Client: My target is a lumazine-binding protein from Flavobacteriaceae: MKYTLLFFSMFISTLSISQESLSTANGKIIVGIFMNGYQAGDTLKMKSVMHPNMTMQRAYLSEEQENLLLYIKSSDLLNYAANAGKKLVWEEKLTDYIVNSDGNIAHIWVSYEYYKDGKFNHCGANSFTLVYTDESWKILNIIDSIRIGSCNKE

My starting design is a 68-residue minibinder: SEEEELQFAQLLEFVIFETGNSQEEKKQLAKQAKKVVQAGLARGLTPDEFVAFAIVAVLALQEEIARQ

Predicted starting complex, target first:
Amino acid sequence: MKYTLLFFSMFISTLSISQESLSTANGKIIVGIFMNGYQAGDTLKMKSVMHPNMTMQRAYLSEEQENLLLYIKSSDLLNYAANAGKKLVWEEKLTDYIVNSDGNIAHIWVSYEYYKDGKFNHCGANSFTLVYTDESWKILNIIDSIRIGSCNKE
Amino acid sequence: SEEEELQFAQLLEFVIFETGNSQEEKKQLAKQAKKVVQAGLARGLTPDEFVAFAIVAVLALQEEIARQ
């Protein structure tokens, strides 16, 4: 009778130890693997941190000032990286990170600056949604937003 | 087909975003977008082949604009 209460307490303690949130440092590593793979055209490196069903969108303003959404298949992103990685000299510098994690989901907000041929081109932000599955954190969704003009907080 | 044309147009737009075009370059590419899509369709390219084709087309236009 009284032994039943002790067993429940032990089980609660072990369950809480088995769950780890995504740290800011580890979030930076995952995003870095993905972005460095993209820049180098290393699709195996990219895939190592991608969920198989990863989706991507780009939110932007058209010339007519409409808010539009471009749907990008992960296979098209990988194919672009494989074909572009040796043809272009470009760099994305990641500037700000905000990592929020709860249980087996996480979100990473990343601000970036894009440089082409060593010259500033534009800035933007990526919204990354991650899930913990198959004993690792994987990127499940990316939404990219491109800003032209001022890239400072003002 | 109409579906293939839309798919190639979306792929071209994606490539234009990824290759870091200026505002002027985007305007010139918009004028050529239908021709690039139609060239890919006329060649019977797969979507994967069209991505590579589109990268070359965009870089060639960037280079032409830089010479002006």
């Amino acid at each position: 009778m009284k032994y039943t209460l002790l067993f429940f307490s032990m089980f609660i303690s072990t369950l809480s130890i088995s769950q780890e949130s995504l740290s800011t440092a580890n979030g930076k590593i995952i995003v870095g693997i993905f972005m460095n793979g993209y820049q180098a055209g290393d699709t195996l490196k990219m895939k190592s941190v991608m969920h198989p069903n990863m989706t991507m969108q780009r939110a932007y303003l058209s010339e007519e000032q409409e808010n539009l959404l471009l749907y990008i298949k992960s296979s098209d992103l990988l194919n672009y990286a494989a074909n572009a990685g040796k043809k272009l000299v470009w760099e994305e510098k990641l500037t700000d990170y905000i990592v929020n994690s709860d249980g087996n989901i996480a979100h990473i907000w990343v601000s970036y600056e894009y440089y082409k041929d060593g010259k500033f081109n534009h800035c933007g932000a990526n919204s990354f949604t991650l899930v913990y599955t198959d004993e690792s954190w994987k990127i499940l969704n990316i939404i990219d937003s491109i800003r032209i003009g001022s890239c400072n907080k003002e | 087909s109409e579906e293939e044309e839309l798919q190639f147009a979306q792929l071209l737009e994606f490539v234009i975003f990824e290759t870091g075009n200026s505002q002027e370059e985007k305007k010139q590419l918009a004028k050529q977008a239908k021709k690039v899509v139609q060239a890919g369709l006329a060649r019977g390219l797969t979507p994967d082949e069209f991505v590579a084709f589109a990268i070359v087309a965009v870089l060639a236009l960037q280079e032409e604009i830089a010479r002006q």

How does it sit?

Consultant: All structures and binding changes here are computed, not measured. The binder rests on its first and third helices. In helix 1, F14 lies against target I72, D76, L77 and Y80, while E18 pairs with target R58. In helix 3, V51, I55 and L59 follow the target's surface from N79 to L88. Each trial mutates the best design so far, which I call the parent.

Client: How would you classify E to V at position 18?

Consultant: Strongly detrimental to predicted affinity. Binder E18 forms a salt bridge with target R58, hydrogen-bonds to Y38 and makes backbone hydrogen bonds with Y80 and Y114. Valine has neither the charge nor the reach, and the variant cannot be placed reliably, suggesting that this polar network anchors the binder.

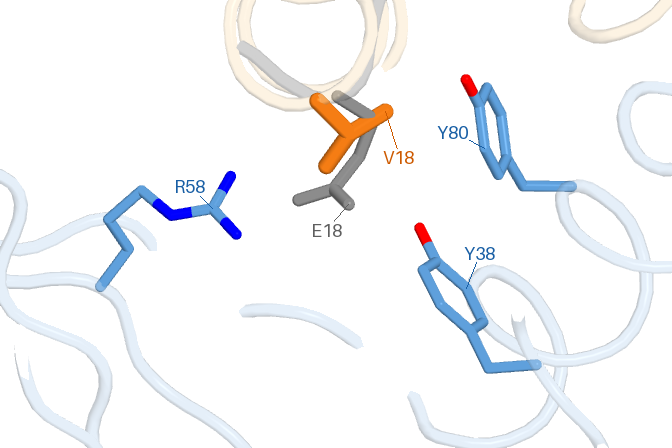
E to V at position 18, laid onto the parent's pose, with the old side chain gray, the new one orange and target Y38, R58 and Y80 blue. These views use one predicted model apiece and draw its polar contacts as dashes; the text goes by what most predictions agree on, which may be fewer bonds.

Client: Does I to N at position 55 bind more tightly?

Consultant: No, predicted binding is weaker. From helix 3, isoleucine touches target Y80, N83 and A84, whereas asparagine keeps only A84. A polar amide probably covers this patch poorly. Binder E13 also loses its hydrogen bond to target Y60.

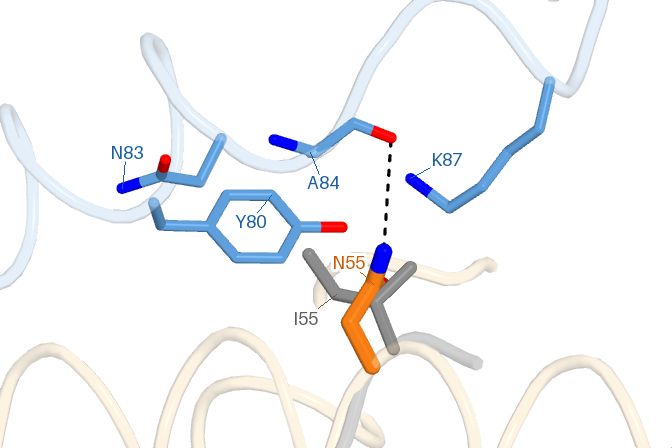
I to N at position 55, with target Y80, N83, A84 and K87.

Client: What does L to Q at position 59 do?

Consultant: Modelled binding is essentially unchanged. Leucine lies against target K87 and L88, and glutamine finds no lasting partner, so those contacts seem to contribute little. The parent keeps leucine.

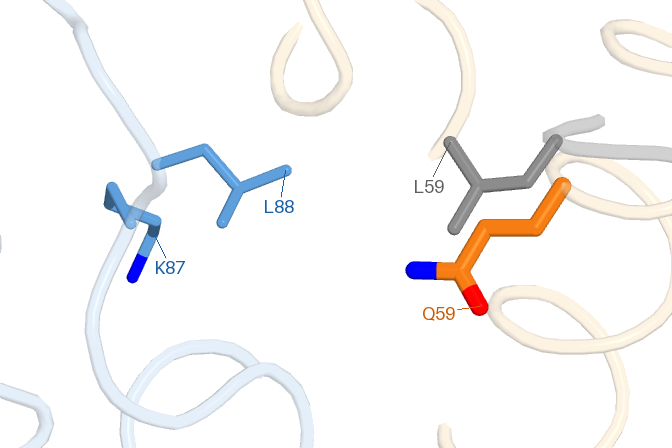
L to Q at position 59, with target K87 and L88.

Client: Where does F to I at position 14, with T to L at position 19, land?

Consultant: Far below the parent in predicted binding. Binder F14 normally fills a largely hydrophobic patch, and T19 touches target Y80 and K116. The variant has no dependable placement. Losing the aromatic ring may be costly, but this trial cannot separate the mutations.

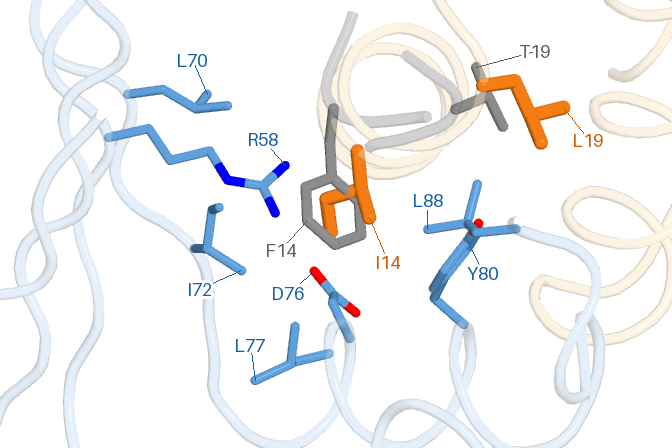
F to I at position 14 and T to L at position 19, with target residues including I72, L77, Y80 and L88.

Client: How does G to A at position 20 rate?

Consultant: Neutral for predicted affinity. This loop glycine has a backbone hydrogen bond with target N121, while alanine only grazes target K116. That bond appears dispensable.

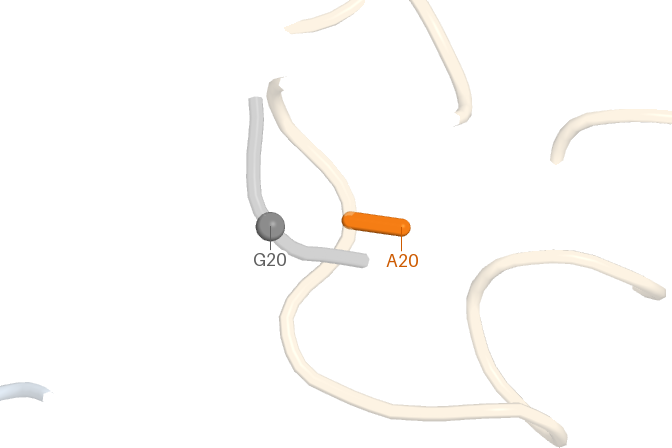
G to A at position 20, with the old binder laid onto the new pose and no target residue near enough to draw.

Client: Is binding tighter with D to K at position 48?

Consultant: No, it is predicted to stay about the same. Binder D48, early in helix 3, sits near the likewise negative target D76. Lysine removes that pairing and keeps the backbone hydrogen bond with target N79, so the repulsion is probably mild.

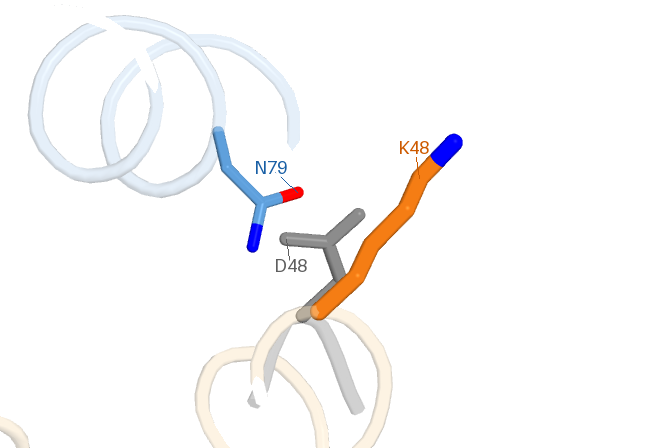
D to K at position 48, with target N79.

Client: What follows from D to S at position 48?

Consultant: No real change in computed binding. Serine also removes the negative charge, and it hydrogen-bonds to target N79. The position seems to tolerate quite different polar side chains. The starting design remains the parent.

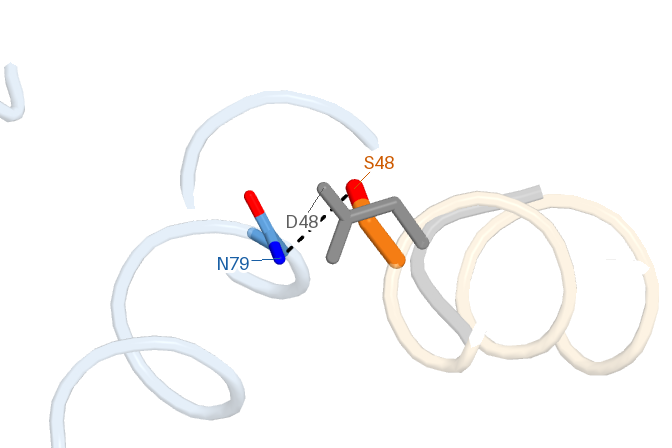
D to S at position 48, with target N79.

Client: Where does L to I at position 11 stand?

Consultant: Above the parent in predicted binding, so it is carried forward. Both side chains touch target D76. Elsewhere, binder E13 gains contact with target L70, and binder D48 changes how it hydrogen-bonds to target N79. Isoleucine branches closer to the backbone and may seat helix 1 differently, though its own contacts do not explain the gain.

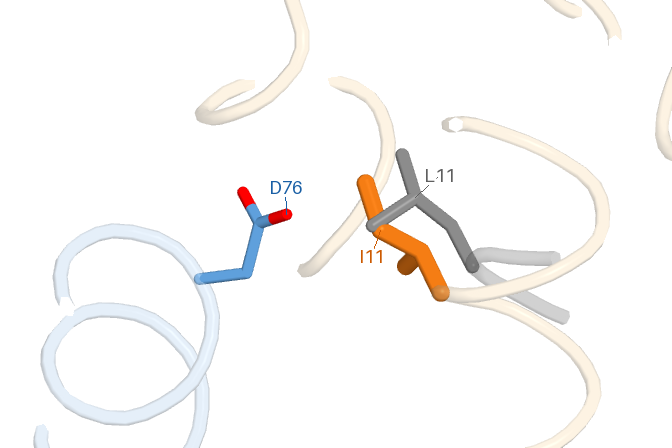
L to I at position 11, with target D76.

Client: Is F to E at position 14 enhancing, neutral or detrimental?

Consultant: Severely detrimental, by prediction. In this parent, the ring nestles among target R58, I72, L77 and Y80. With glutamate, no trustworthy arrangement emerges. Even with R58 nearby, burying a charge among those mostly nonpolar neighbors is probably expensive.

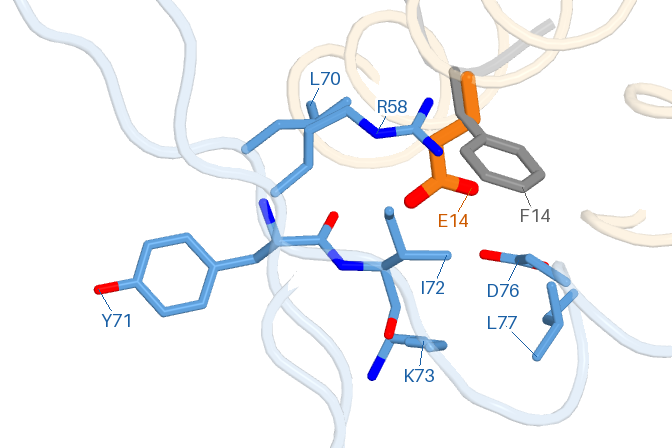
F to E at position 14, laid onto the parent's pose, with target residues including R58, I72, D76 and L77.

Client: Does I to W at position 55 tighten binding?

Consultant: No, binding is expected to be much weaker. Isoleucine fits against target Y80, N83 and A84, whereas the tryptophan variant has no convincing docked position. Its double ring may be too large to fit between the helices.

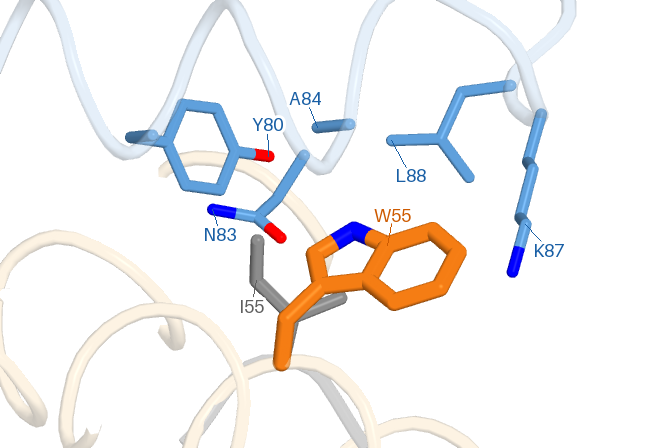
I to W at position 55, with target Y80, N83, A84, K87 and L88.

Client: What happens with F to Y at position 14 plus P to K at position 47?

Consultant: Predicted binding becomes far weaker. Tyrosine keeps the ring's contacts and adds a hydrogen bond to target Y38. Where proline only brushes target D76, lysine forms a salt bridge with it and bonds to S75, but approaches the target's positive K73. Burying the hydroxyl, charge repulsion or losing proline's rigidity could each matter, so neither mutation can be singled out. Extra polar contacts do not guarantee a gain.

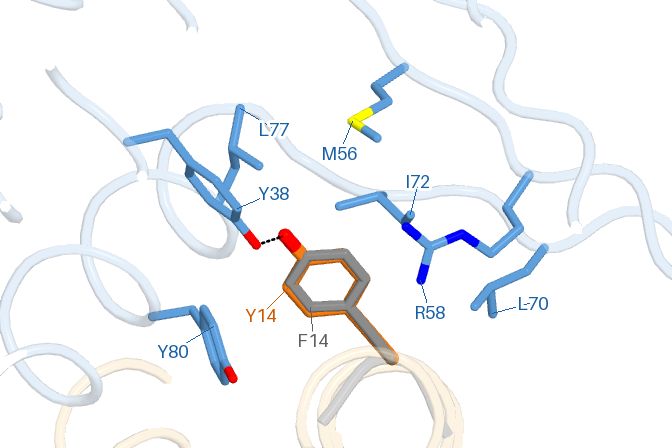
F to Y at position 14, with target residues including Y38, R58, I72, L77 and Y80.

Client: How does I to V at position 55 compare with the parent?

Consultant: It falls below it in modelled binding. Valine keeps target Y80 and A84 but, being one carbon smaller, no longer reaches N83. Hydrophobic character alone seems insufficient here.

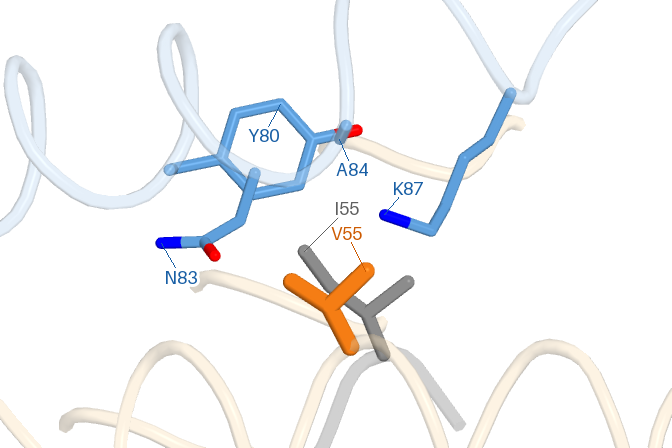
I to V at position 55, with target Y80, N83, A84 and K87.

Client: How would you class F to Q at position 17 with D to Q at position 48?

Consultant: Highly detrimental to predicted affinity. Binder F17 spans target R58, Y60, L70 and I146, while glutamine there holds nothing steadily. The binder adopts another pose, with its Q48 leaving target N79 for target K47, S48, M50 and K138. Losing the ring is a plausible cause, given the earlier tolerance at position 48, but it is not isolated.

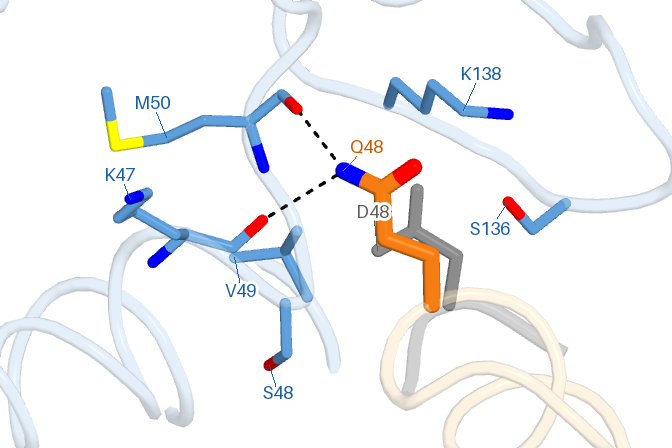
D to Q at position 48, with the old binder laid onto the new pose and target residues including K47, S48, M50 and K138.

Client: Does K to R at position 26 give tighter binding?

Consultant: Yes, it is predicted to, and this variant becomes the parent. In helix 2, lysine scarcely reaches target I148, whereas arginine rests against it. Its broad, flat end probably offers that loop more surface. Meanwhile, binder T19 loses contact with target Y80.

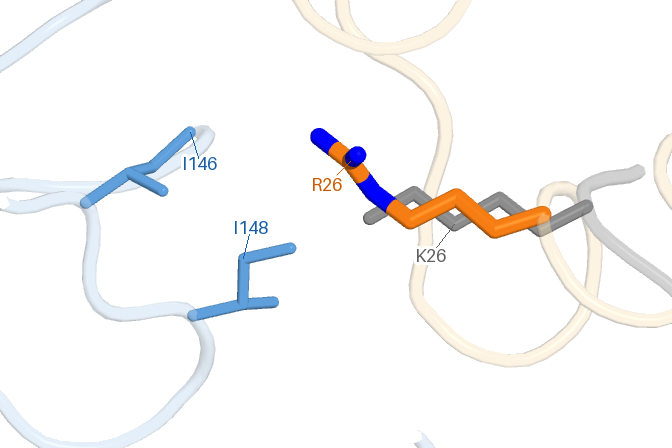
K to R at position 26, with target I146 and I148.

Client: What is the consequence of I to Y at position 55?

Consultant: Computed binding weakens. Tyrosine still touches target Y80, N83 and A84, but binder Q7 loses target K73 and D76, and binder Q10 loses target Y71. Accommodating the ring may shift the binder at the expense of helix 1.

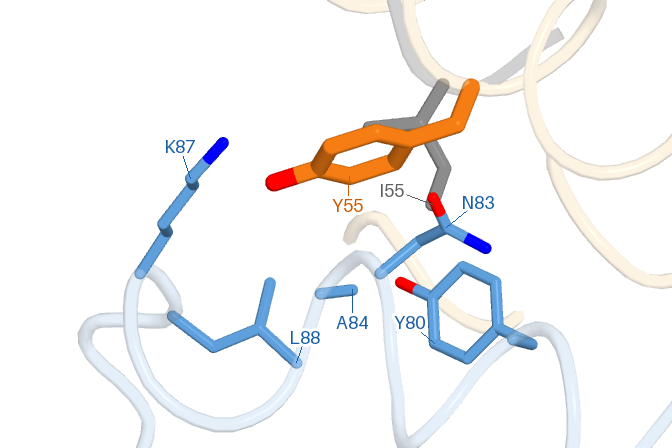
I to Y at position 55, with target Y80, N83, A84, K87 and L88.

Client: Where does T to M at position 19 land?

Consultant: Above the parent in predicted binding, and it is kept. Methionine preserves the backbone hydrogen bond with target K116 and restores contact with target Y80. A longer, flexible, nonpolar chain probably reaches that ring more easily. Nearby, binder F17 trades target Y60 for H122.

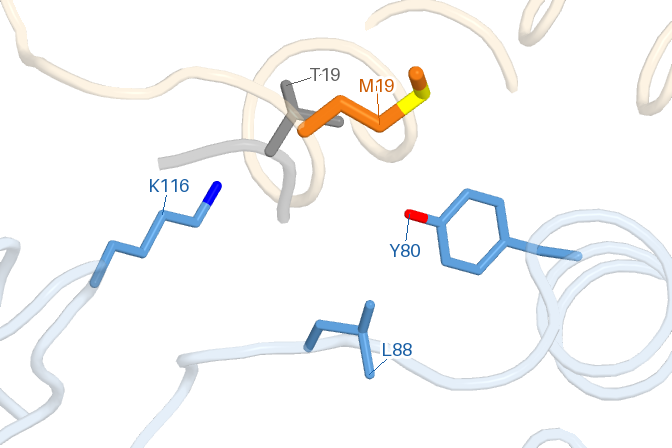
T to M at position 19, with target Y80, L88 and K116.

Client: How do you rate D to K at position 48 with V to D at position 56?

Consultant: Enhancing for predicted affinity, so both enter the parent. Binder K48 lies against target N79, without aspartate's like-charge pairing with target D76. At position 56, valine has no stable partner, while aspartate forms a salt bridge with target K87. Since the lysine alone is neutral on an earlier parent, the bridge is the likelier contributor, though the mutations may act together.

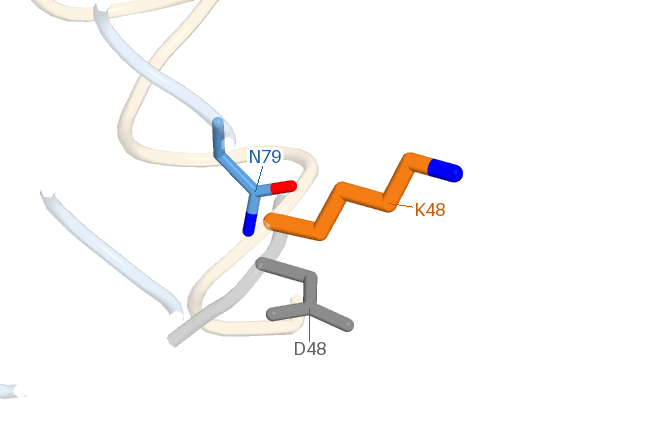
D to K at position 48, with target N79.

Client: Does Q to H at position 7, with V to I at position 15, bind more tightly?

Consultant: No, predicted binding is essentially unchanged, and the parent stays. Like glutamine, histidine touches target K73 and hydrogen-bonds to D76. Like valine, isoleucine meets target Y80. Both helix 1 replacements seem to do much the same job as before.

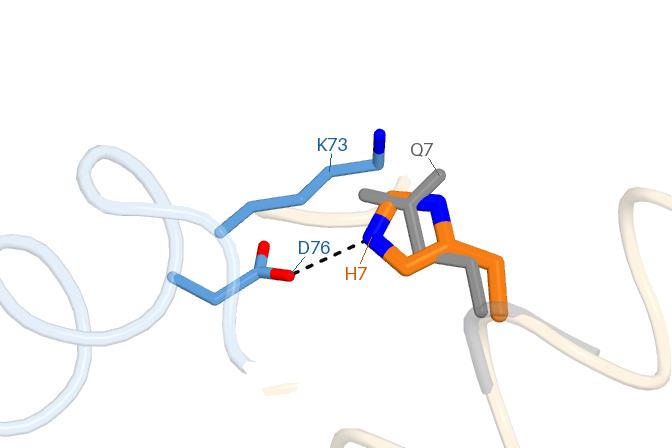
Q to H at position 7, with target K73 and D76.

Client: Which design is best overall?

Consultant: The one carrying I11, M19, R26, K48 and D56, which is predicted to bind far better than the start: SEEEELQFAQILEFVIFEMGNSQEERKQLAKQAKKVVQAGLARGLTPKEFVAFAIDAVLALQEEIARQ

Its interface is modelled with confidence. Here binder M19 rests on target L88, R26 hydrogen-bonds to target N121, and K27 forms a salt bridge with target E63.

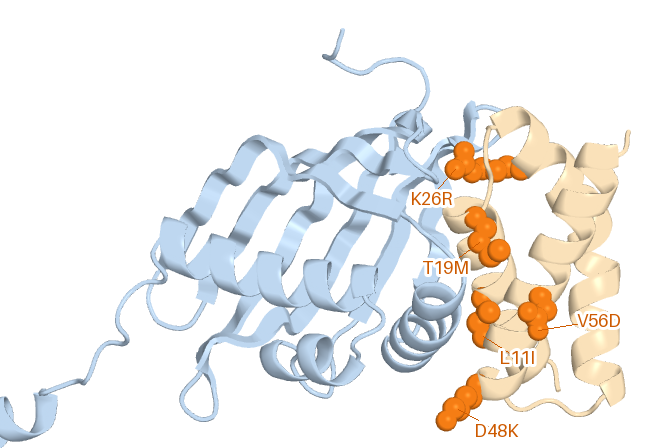
The whole final complex, with the target pale blue, the binder pale orange and side chains that differ from the start as orange spheres.

Client: So what does this target want from a binder?

Consultant: The predictions favor a core of phenylalanine at position 14 against target I72, L77 and Y80, glutamate at 18 for target R58 and Y38, and isoleucine at 55 against target Y80, N83 and A84. An aromatic ring at 17 probably matters too. Around that core, they favor isoleucine at 11, methionine at 19, arginine at 26, and aspartate at 56 facing target K87, together with lysine at 48. Binder positions 20, 48 and 59 tolerate the single mutations tried.

They argue against a negative charge at 14, a short nonpolar residue at 18, and smaller, polar or bulky aromatic replacements at 55.